Side-chain edits in a nanobody directed at RelE

A phenylalanine ends the chain of RelE, a translation repressor from Gallibacterium anatis. Its ring lay in the site addressed by a 116-residue nanobody, on a surface where hydrophobic side chains mingle with lysines and arginines.

RelE sequence: MAKFNLNAKNSFKRDAKKNLDLFFTAEWLEVINCLVNRISMPDKYCDHQLKGKLKVFRKCHVRPDLLLVYSVNEKLKQIELIRLASHSDLF

Starting nanobody sequence: QVQLQESGGGLVQPGGSLRLSCAASGDVNHILKVGWYRQSPGKQRELVATILYDGITNHVYSVKGRFTISRENAKNAWYLQMNSLKPEDTGVYYCHADSLFTGDSWGQGTQVTVSS

Computed backbone of the complex, before any changes:
Amino acid sequence: MAKFNLNAKNSFKRDAKKNLDLFFTAEWLEVINCLVNRISMPDKYCDHQLKGKLKVFRKCHVRPDLLLVYSVNEKLKQIELIRLASHSDLF
Amino acid sequence: QVQLQESGGGLVQPGGSLRLSCAASGDVNHILKVGWYRQSPGKQRELVATILYDGITNHVYSVKGRFTISRENAKNAWYLQMNSLKPEDTGVYYCHADSLFTGDSWGQGTQVTVSS
Repeated sequence: MAKFNLNAKNSFKRDAKKNLDLFFTAEWLEVINCLVNRISMPDKYCDHQLKGKLKVFRKCHVRPDLLLVYSVNEKLKQIELIRLASHSDLF
Repeated sequence: QVQLQESGGGLVQPGGSLRLSCAASGDVNHILKVGWYRQSPGKQRELVATILYDGITNHVYSVKGRFTISRENAKNAWYLQMNSLKPEDTGVYYCHADSLFTGDSWGQGTQVTVSS
């Protein structure tokens, strides 16, 4: 059963305003379904951990050049949405 | 928020060297990328070099081999070592940081003037 809720950080909310069309796509819905149910994403989303001191955070490609940065709070059972931006804007 | 303070600019002769420093305060533990940008009068601000949170660096072609971006984690500080300076390197140099939670931040800029 789905156990986790979404929590949008202010940083995500700012990014989301620039990407409102995404939230009505099958790709977004598929990614969110995987996150809230804590199941693996299909390989096309390239979900992986950030490196080093940021390893508590993960990123995936909701579109080829649009990344979702998130973290999983196991204690609060929340998916924390942190950034939604192009690879070049973030990295 | 992340606050950035540049220092180290000045006047130098062609062929000389300068080291720019960028000190960060505030939410320094979530910085993804730091970059140095420069702006000459009448031109757009342009990228010079970046360093990612994992240490990967990139330098634009015009400064490759002459400039080196680096990081000192213990001080939350980043540097741009500028060697073999040319008059065309003249401009205001800005430190930029992109952070997970606060987005991008810019310093105030430090002037670099390379002239005889």

All structures were modelled, and every verdict on binding is a prediction drawn from them, not a measurement. Each variant was built from and compared with the template, the best design up to that point. All edits were made in the binder, whose numbering is sequential and follows no antibody scheme.

The first variant changed tyrosine 53 to glutamate in CDR2 and leucine 100 to tryptophan in CDR3. Tyr53 had rested against RelE's Leu50, Lys51, Leu54 and Phe91 and hydrogen-bonded to the Lys51 backbone. Leu100 had met RelE's Leu54, Phe57 and Ile82, with its backbone bonded to Ser11. Carrying both edits, the modelled complex appeared far less stable than the template. No reliable pose emerged. Charge on a hydrophobic surface, excess bulk or both may have been responsible.

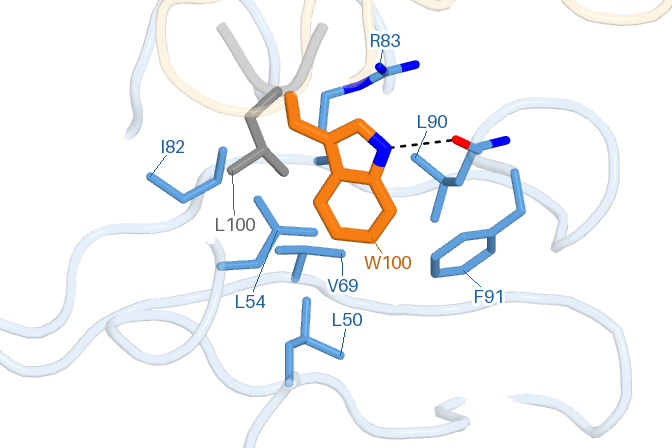
Leucine 100 to tryptophan, with the old side chain gray, the new one orange and RelE residues, including Leu54, Val69 and Ile82, blue. Each close-up shows one of several predicted models, with close polar atoms joined by dashes; the description keeps to bonds found in a majority of the models.

The next edit was threonine 102 to alanine, at a CDR3 position that only grazed RelE's Arg14. The binder was predicted to gain affinity, and this variant became the template. Alanine was just as marginal to the interface, so the contacts did not explain the gain.

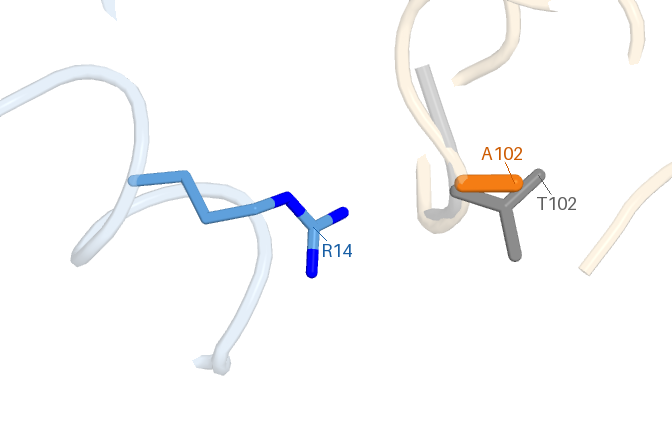
Threonine 102 to alanine, beside RelE's Arg14.

In CDR1, leucine 32 to alanine shortened a side chain lying against the target's Leu90. The edit was predicted to leave complex formation essentially unaffected and was not kept. Ala32 met RelE's Phe91 instead. Nearby, the binder's Lys33 switched its hydrogen bond from the target's Ser88 to Phe91, while its Tyr53 and Asp54 traded polar bonds to RelE's Lys51 for packing contacts. These adjustments may have offset the smaller side chain.

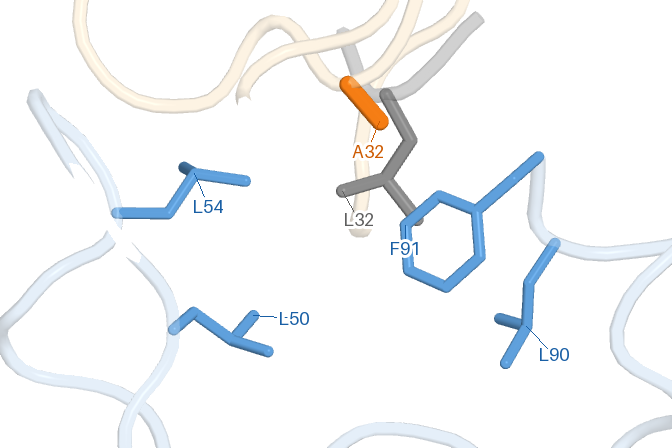
Leucine 32 to alanine, with RelE's Leu50, Leu54, Leu90 and Phe91.

Asparagine 29 to arginine altered a CDR1 residue in faint contact with RelE's Lys53 and Leu54. In the model this binder gripped the target about as well as the template, which was retained. Arg29 only brushed Leu54 and probably lay too far out to matter, although the binder's Asp54 gained packing against RelE's Lys51.

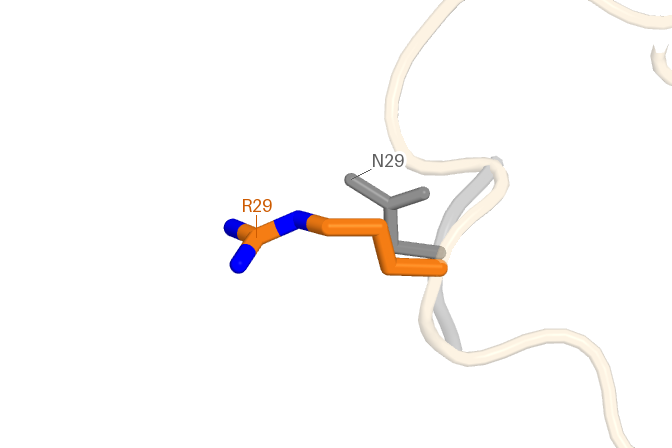
Asparagine 29 to arginine, with no RelE residue near enough to be drawn.

Phenylalanine 101 to threonine replaced a CDR3 residue that lay against the target's Lys9, Phe57 and Ile82 and bonded through its backbone to Arg14. Its predicted binding was judged worse. Of those partners, threonine kept only Phe57. The binder's His30, Leu32 and Leu100 gained packing, but polar links to RelE's Ser88, Lys51 and Arg83 were lost, suggesting that the ring had helped to seat the whole binder.

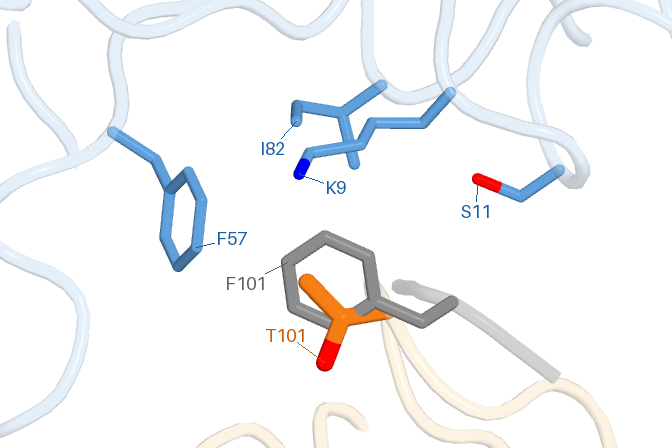
Phenylalanine 101 to threonine, among RelE's Lys9, Ser11, Phe57 and Ile82.

Leucine 32 to glutamate returned to the position touching RelE's Leu90. The computed complex appeared much less stable than the template, and the binder could not be placed with confidence. Since alanine had been tolerated, the likely problem was a carboxylate losing its water among nonpolar side chains.

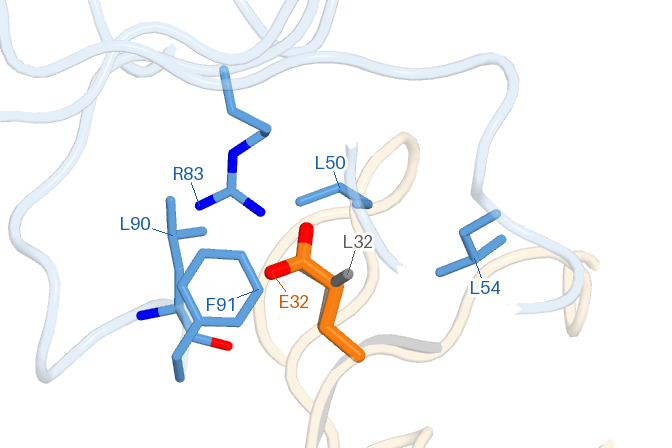
Leucine 32 to glutamate, superposed on the earlier pose near RelE's Leu54, Leu90 and Phe91.

One variant combined asparagine 29 to aspartate with serine 99 to alanine. Asn29 had skimmed RelE's Lys53 and Leu54, while the backbone of Ser99, in CDR3, had hydrogen-bonded to the target's Arg83. A gain in affinity was predicted, and both edits entered the template. Ala99 kept the backbone bond, Asp29 scarcely reached Leu54, and the binder's Asp54 gained packing against RelE's Lys51. A negative charge may suit the nearby lysines, or alanine may suit the loop, but neither edit was tested alone.

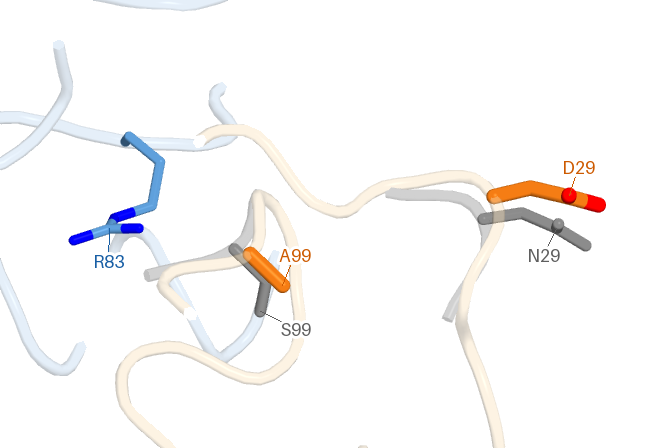
Serine 99 to alanine and asparagine 29 to aspartate, with RelE's Arg83.

Leucine 100 to arginine changed a residue that, in this template, rested on the target's Phe57 and Ile82. The edit was predicted to disfavor complex formation strongly. No dependable pose was found, presumably because a long, charged side chain was ill suited to this hydrophobic patch.

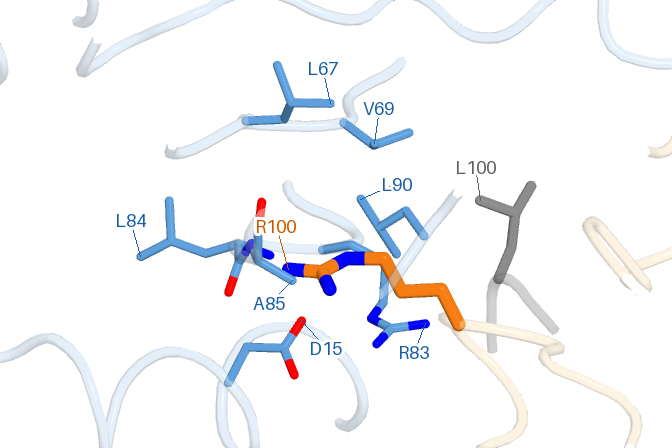
Leucine 100 to arginine, superposed on the earlier pose near RelE's Asp15, Leu67, Val69 and Arg83.

Leucine 52 to tyrosine was then paired with leucine 100 to proline. Leu52, in CDR2, had touched RelE's Phe91, and Leu100 its Phe57 and Ile82. This binder was expected to grip the target far worse, and its position on RelE was uncertain. Proline restricts the backbone and lacks an amide hydrogen, so it may have distorted CDR3, but this variant could not separate the two edits.

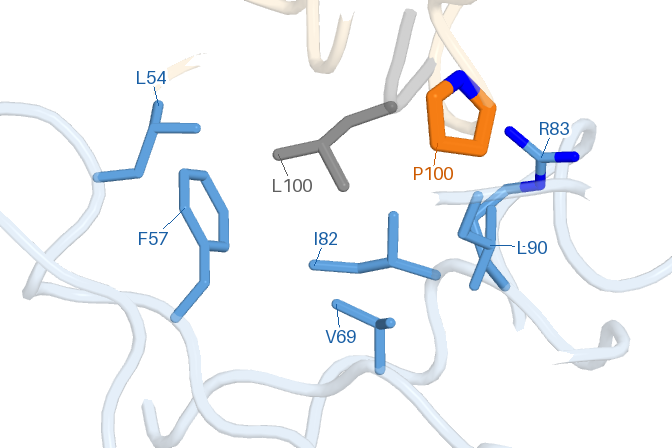
Leucine 100 to proline, superposed on the earlier pose near RelE's Leu54, Phe57, Val69 and Ile82.

Histidine 30 to serine replaced a CDR1 ring that leaned on the target's Phe57. Against the template, computed binding was judged worse. Serine made only glancing contact with RelE's Leu54 and was probably too short to replace the packing between the rings.

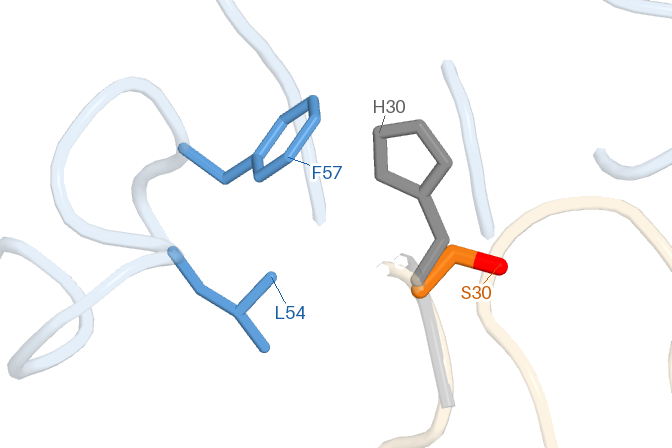
Histidine 30 to serine, beside RelE's Leu54 and Phe57.

Lysine 33 to asparagine, also in CDR1, changed a residue that lay along RelE's Phe91 and hydrogen-bonded to the backbone of its Ser88. The modelled complex appeared less stable. Asparagine bonded to the target's Leu90 backbone instead and no longer covered Phe91, which suggested that reach mattered as well as hydrogen bonding.

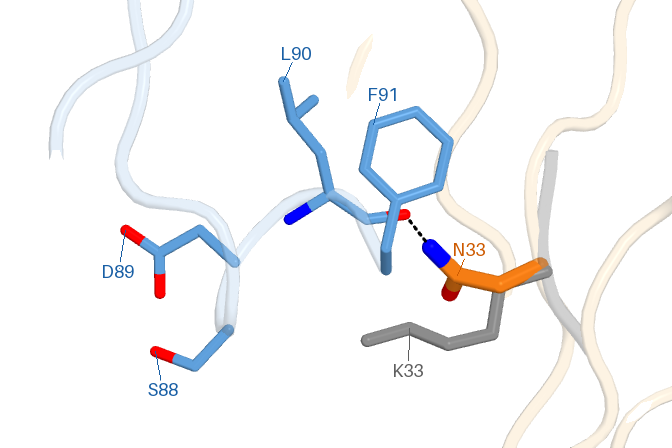
Lysine 33 to asparagine, with RelE's Ser88, Asp89, Leu90 and Phe91.

Aspartate 98 to valine replaced a CDR3 residue that formed a salt bridge with the target's Arg83. The binder showed a large gain in predicted affinity and became the template. Val98 settled against RelE's Leu90, and the binder's Leu100 picked up contact with the target's Leu54. Nonpolar packing was apparently worth more here than the ion pair, perhaps because partly burying the aspartate had cost more than the bridge repaid.

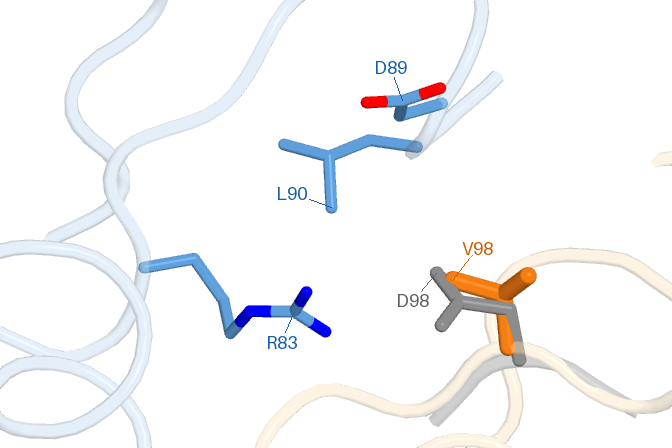
Aspartate 98 to valine, with RelE's Arg83, Asp89 and Leu90.

Leucine 52 to tyrosine was next made alone, at the position resting on RelE's Phe91. It was predicted to disfavor complex formation. Tyrosine still met Phe91, and the binder's Lys33 gained contact with RelE's Leu90, so the contacts offered no clear cause. The loss was milder than with the accompanying proline, which implicated that proline too, although the templates differed.

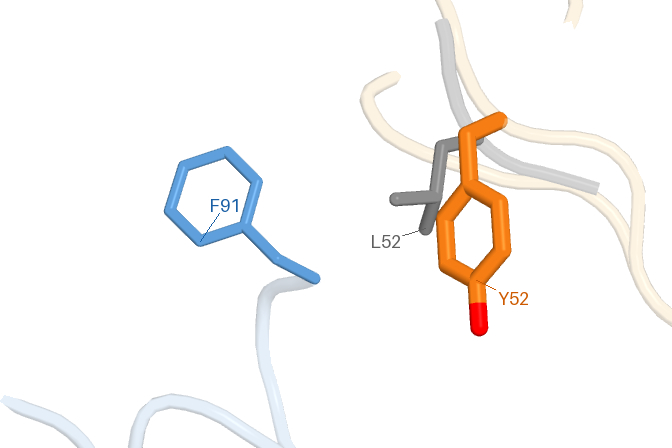
Leucine 52 to tyrosine, beside RelE's Phe91.

Valine 98 to tryptophan enlarged the side chain lying against the target's Leu90. In the model this binder gripped RelE far worse. Trp98 contacted the target's Asp89 instead, probably because the indole could not fit where valine had sat.

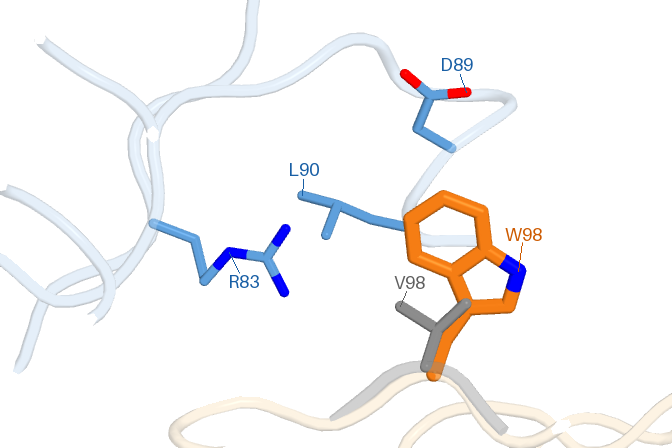
Valine 98 to tryptophan, with RelE's Arg83, Asp89 and Leu90.

Valine 98 to isoleucine added a single carbon at the same contact with RelE's Leu90. Predicted binding was judged equivalent, and valine stayed. Isoleucine preserved the contact, consistent with a space suited to a modest, branched aliphatic group.

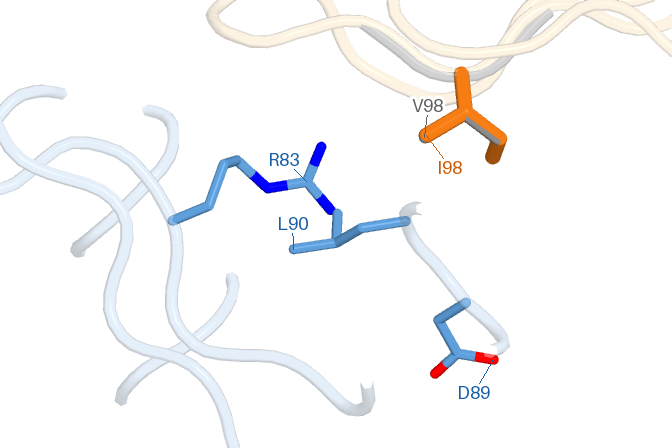
Valine 98 to isoleucine, with RelE's Arg83, Asp89 and Leu90.

Aspartate 54 to glycine removed a CDR2 side chain that lay against the target's Lys51 and formed a salt bridge with it. The computed complex appeared less stable than the template. Glycine made no lasting contact, and the backbone bond from the binder's Phe101 to RelE's Arg14 also disappeared. This aspartate seemed to earn its place, although added loop flexibility may have contributed to the loss.

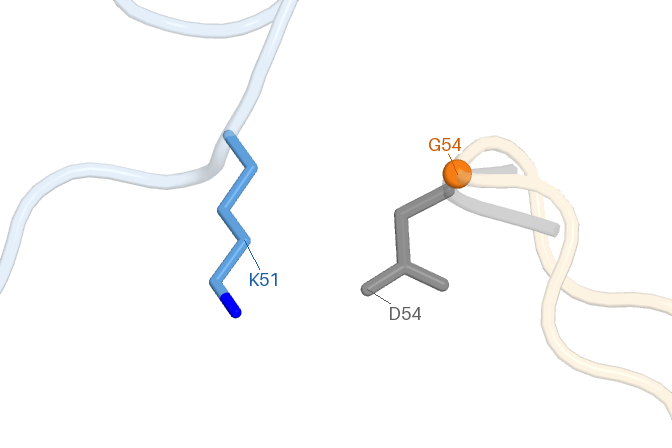
Aspartate 54 to glycine, beside RelE's Lys51.

Lysine 33 to arginine revisited the residue that touched RelE's Phe91 and bonded to its Ser88 backbone. Affinity was predicted to be on a par with the template, and lysine was retained. Arginine kept both contacts and added hydrogen bonds to the backbones of the target's Asp89 and Phe91. Either long, positive side chain apparently sufficed, with no evident benefit from the extra bonds.

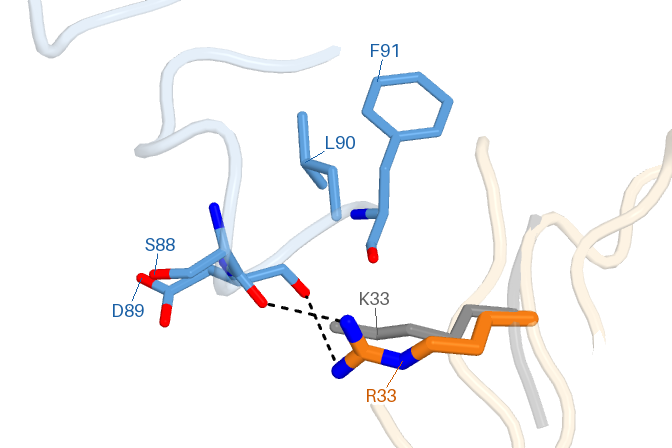
Lysine 33 to arginine, with RelE's Ser88, Asp89, Leu90 and Phe91.

The best design thus carried asparagine 29 to aspartate, aspartate 98 to valine, serine 99 to alanine and threonine 102 to alanine. It was predicted to bind far better than the starting nanobody, and its interface was modelled with confidence.

Final nanobody sequence: QVQLQESGGGLVQPGGSLRLSCAASGDVDHILKVGWYRQSPGKQRELVATILYDGITNHVYSVKGRFTISRENAKNAWYLQMNSLKPEDTGVYYCHAVALFAGDSWGQGTQVTVSS

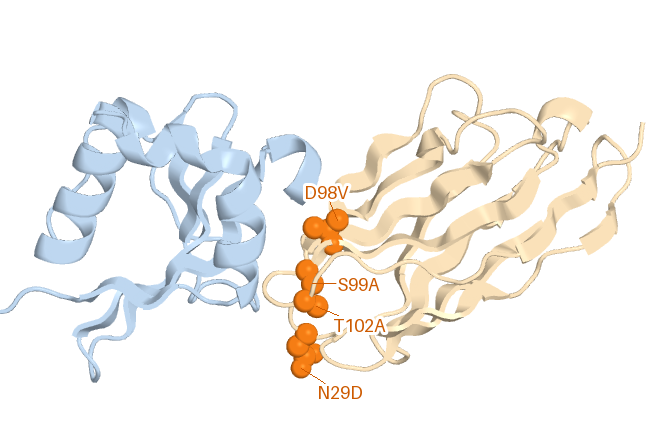
The whole final complex, with RelE pale blue, the binder pale orange and the side chains that differ from the start as orange spheres.

Taken together, the predictions favored a binder that covered RelE's hydrophobic surface with side chains of fitting size. The binder's His30, Leu100 and Phe101 gathered around the target's Phe57, with the latter two also meeting Ile82. Rings at binder positions 30 and 101 fared better than small polar residues, and no variant lacking leucine at 100 approached its template. At RelE's terminal Leu90 and Phe91, the models preferred valine or isoleucine at binder position 98, leucine over tyrosine at 52, leucine or alanine at 32, and lysine or arginine at 33. The binder's Asp54 was favored opposite RelE's Lys51. Its neighbor Tyr53 made broad contact but was never edited alone.

The predictions also favored alanine at binder position 102 and the pairing of Asp29 with Ala99, for reasons the contacts left open. They argued against acidic residues at 32 and 98, arginine and probably proline at 100, tryptophan at 98, and shortening the side chains at 33 or 54.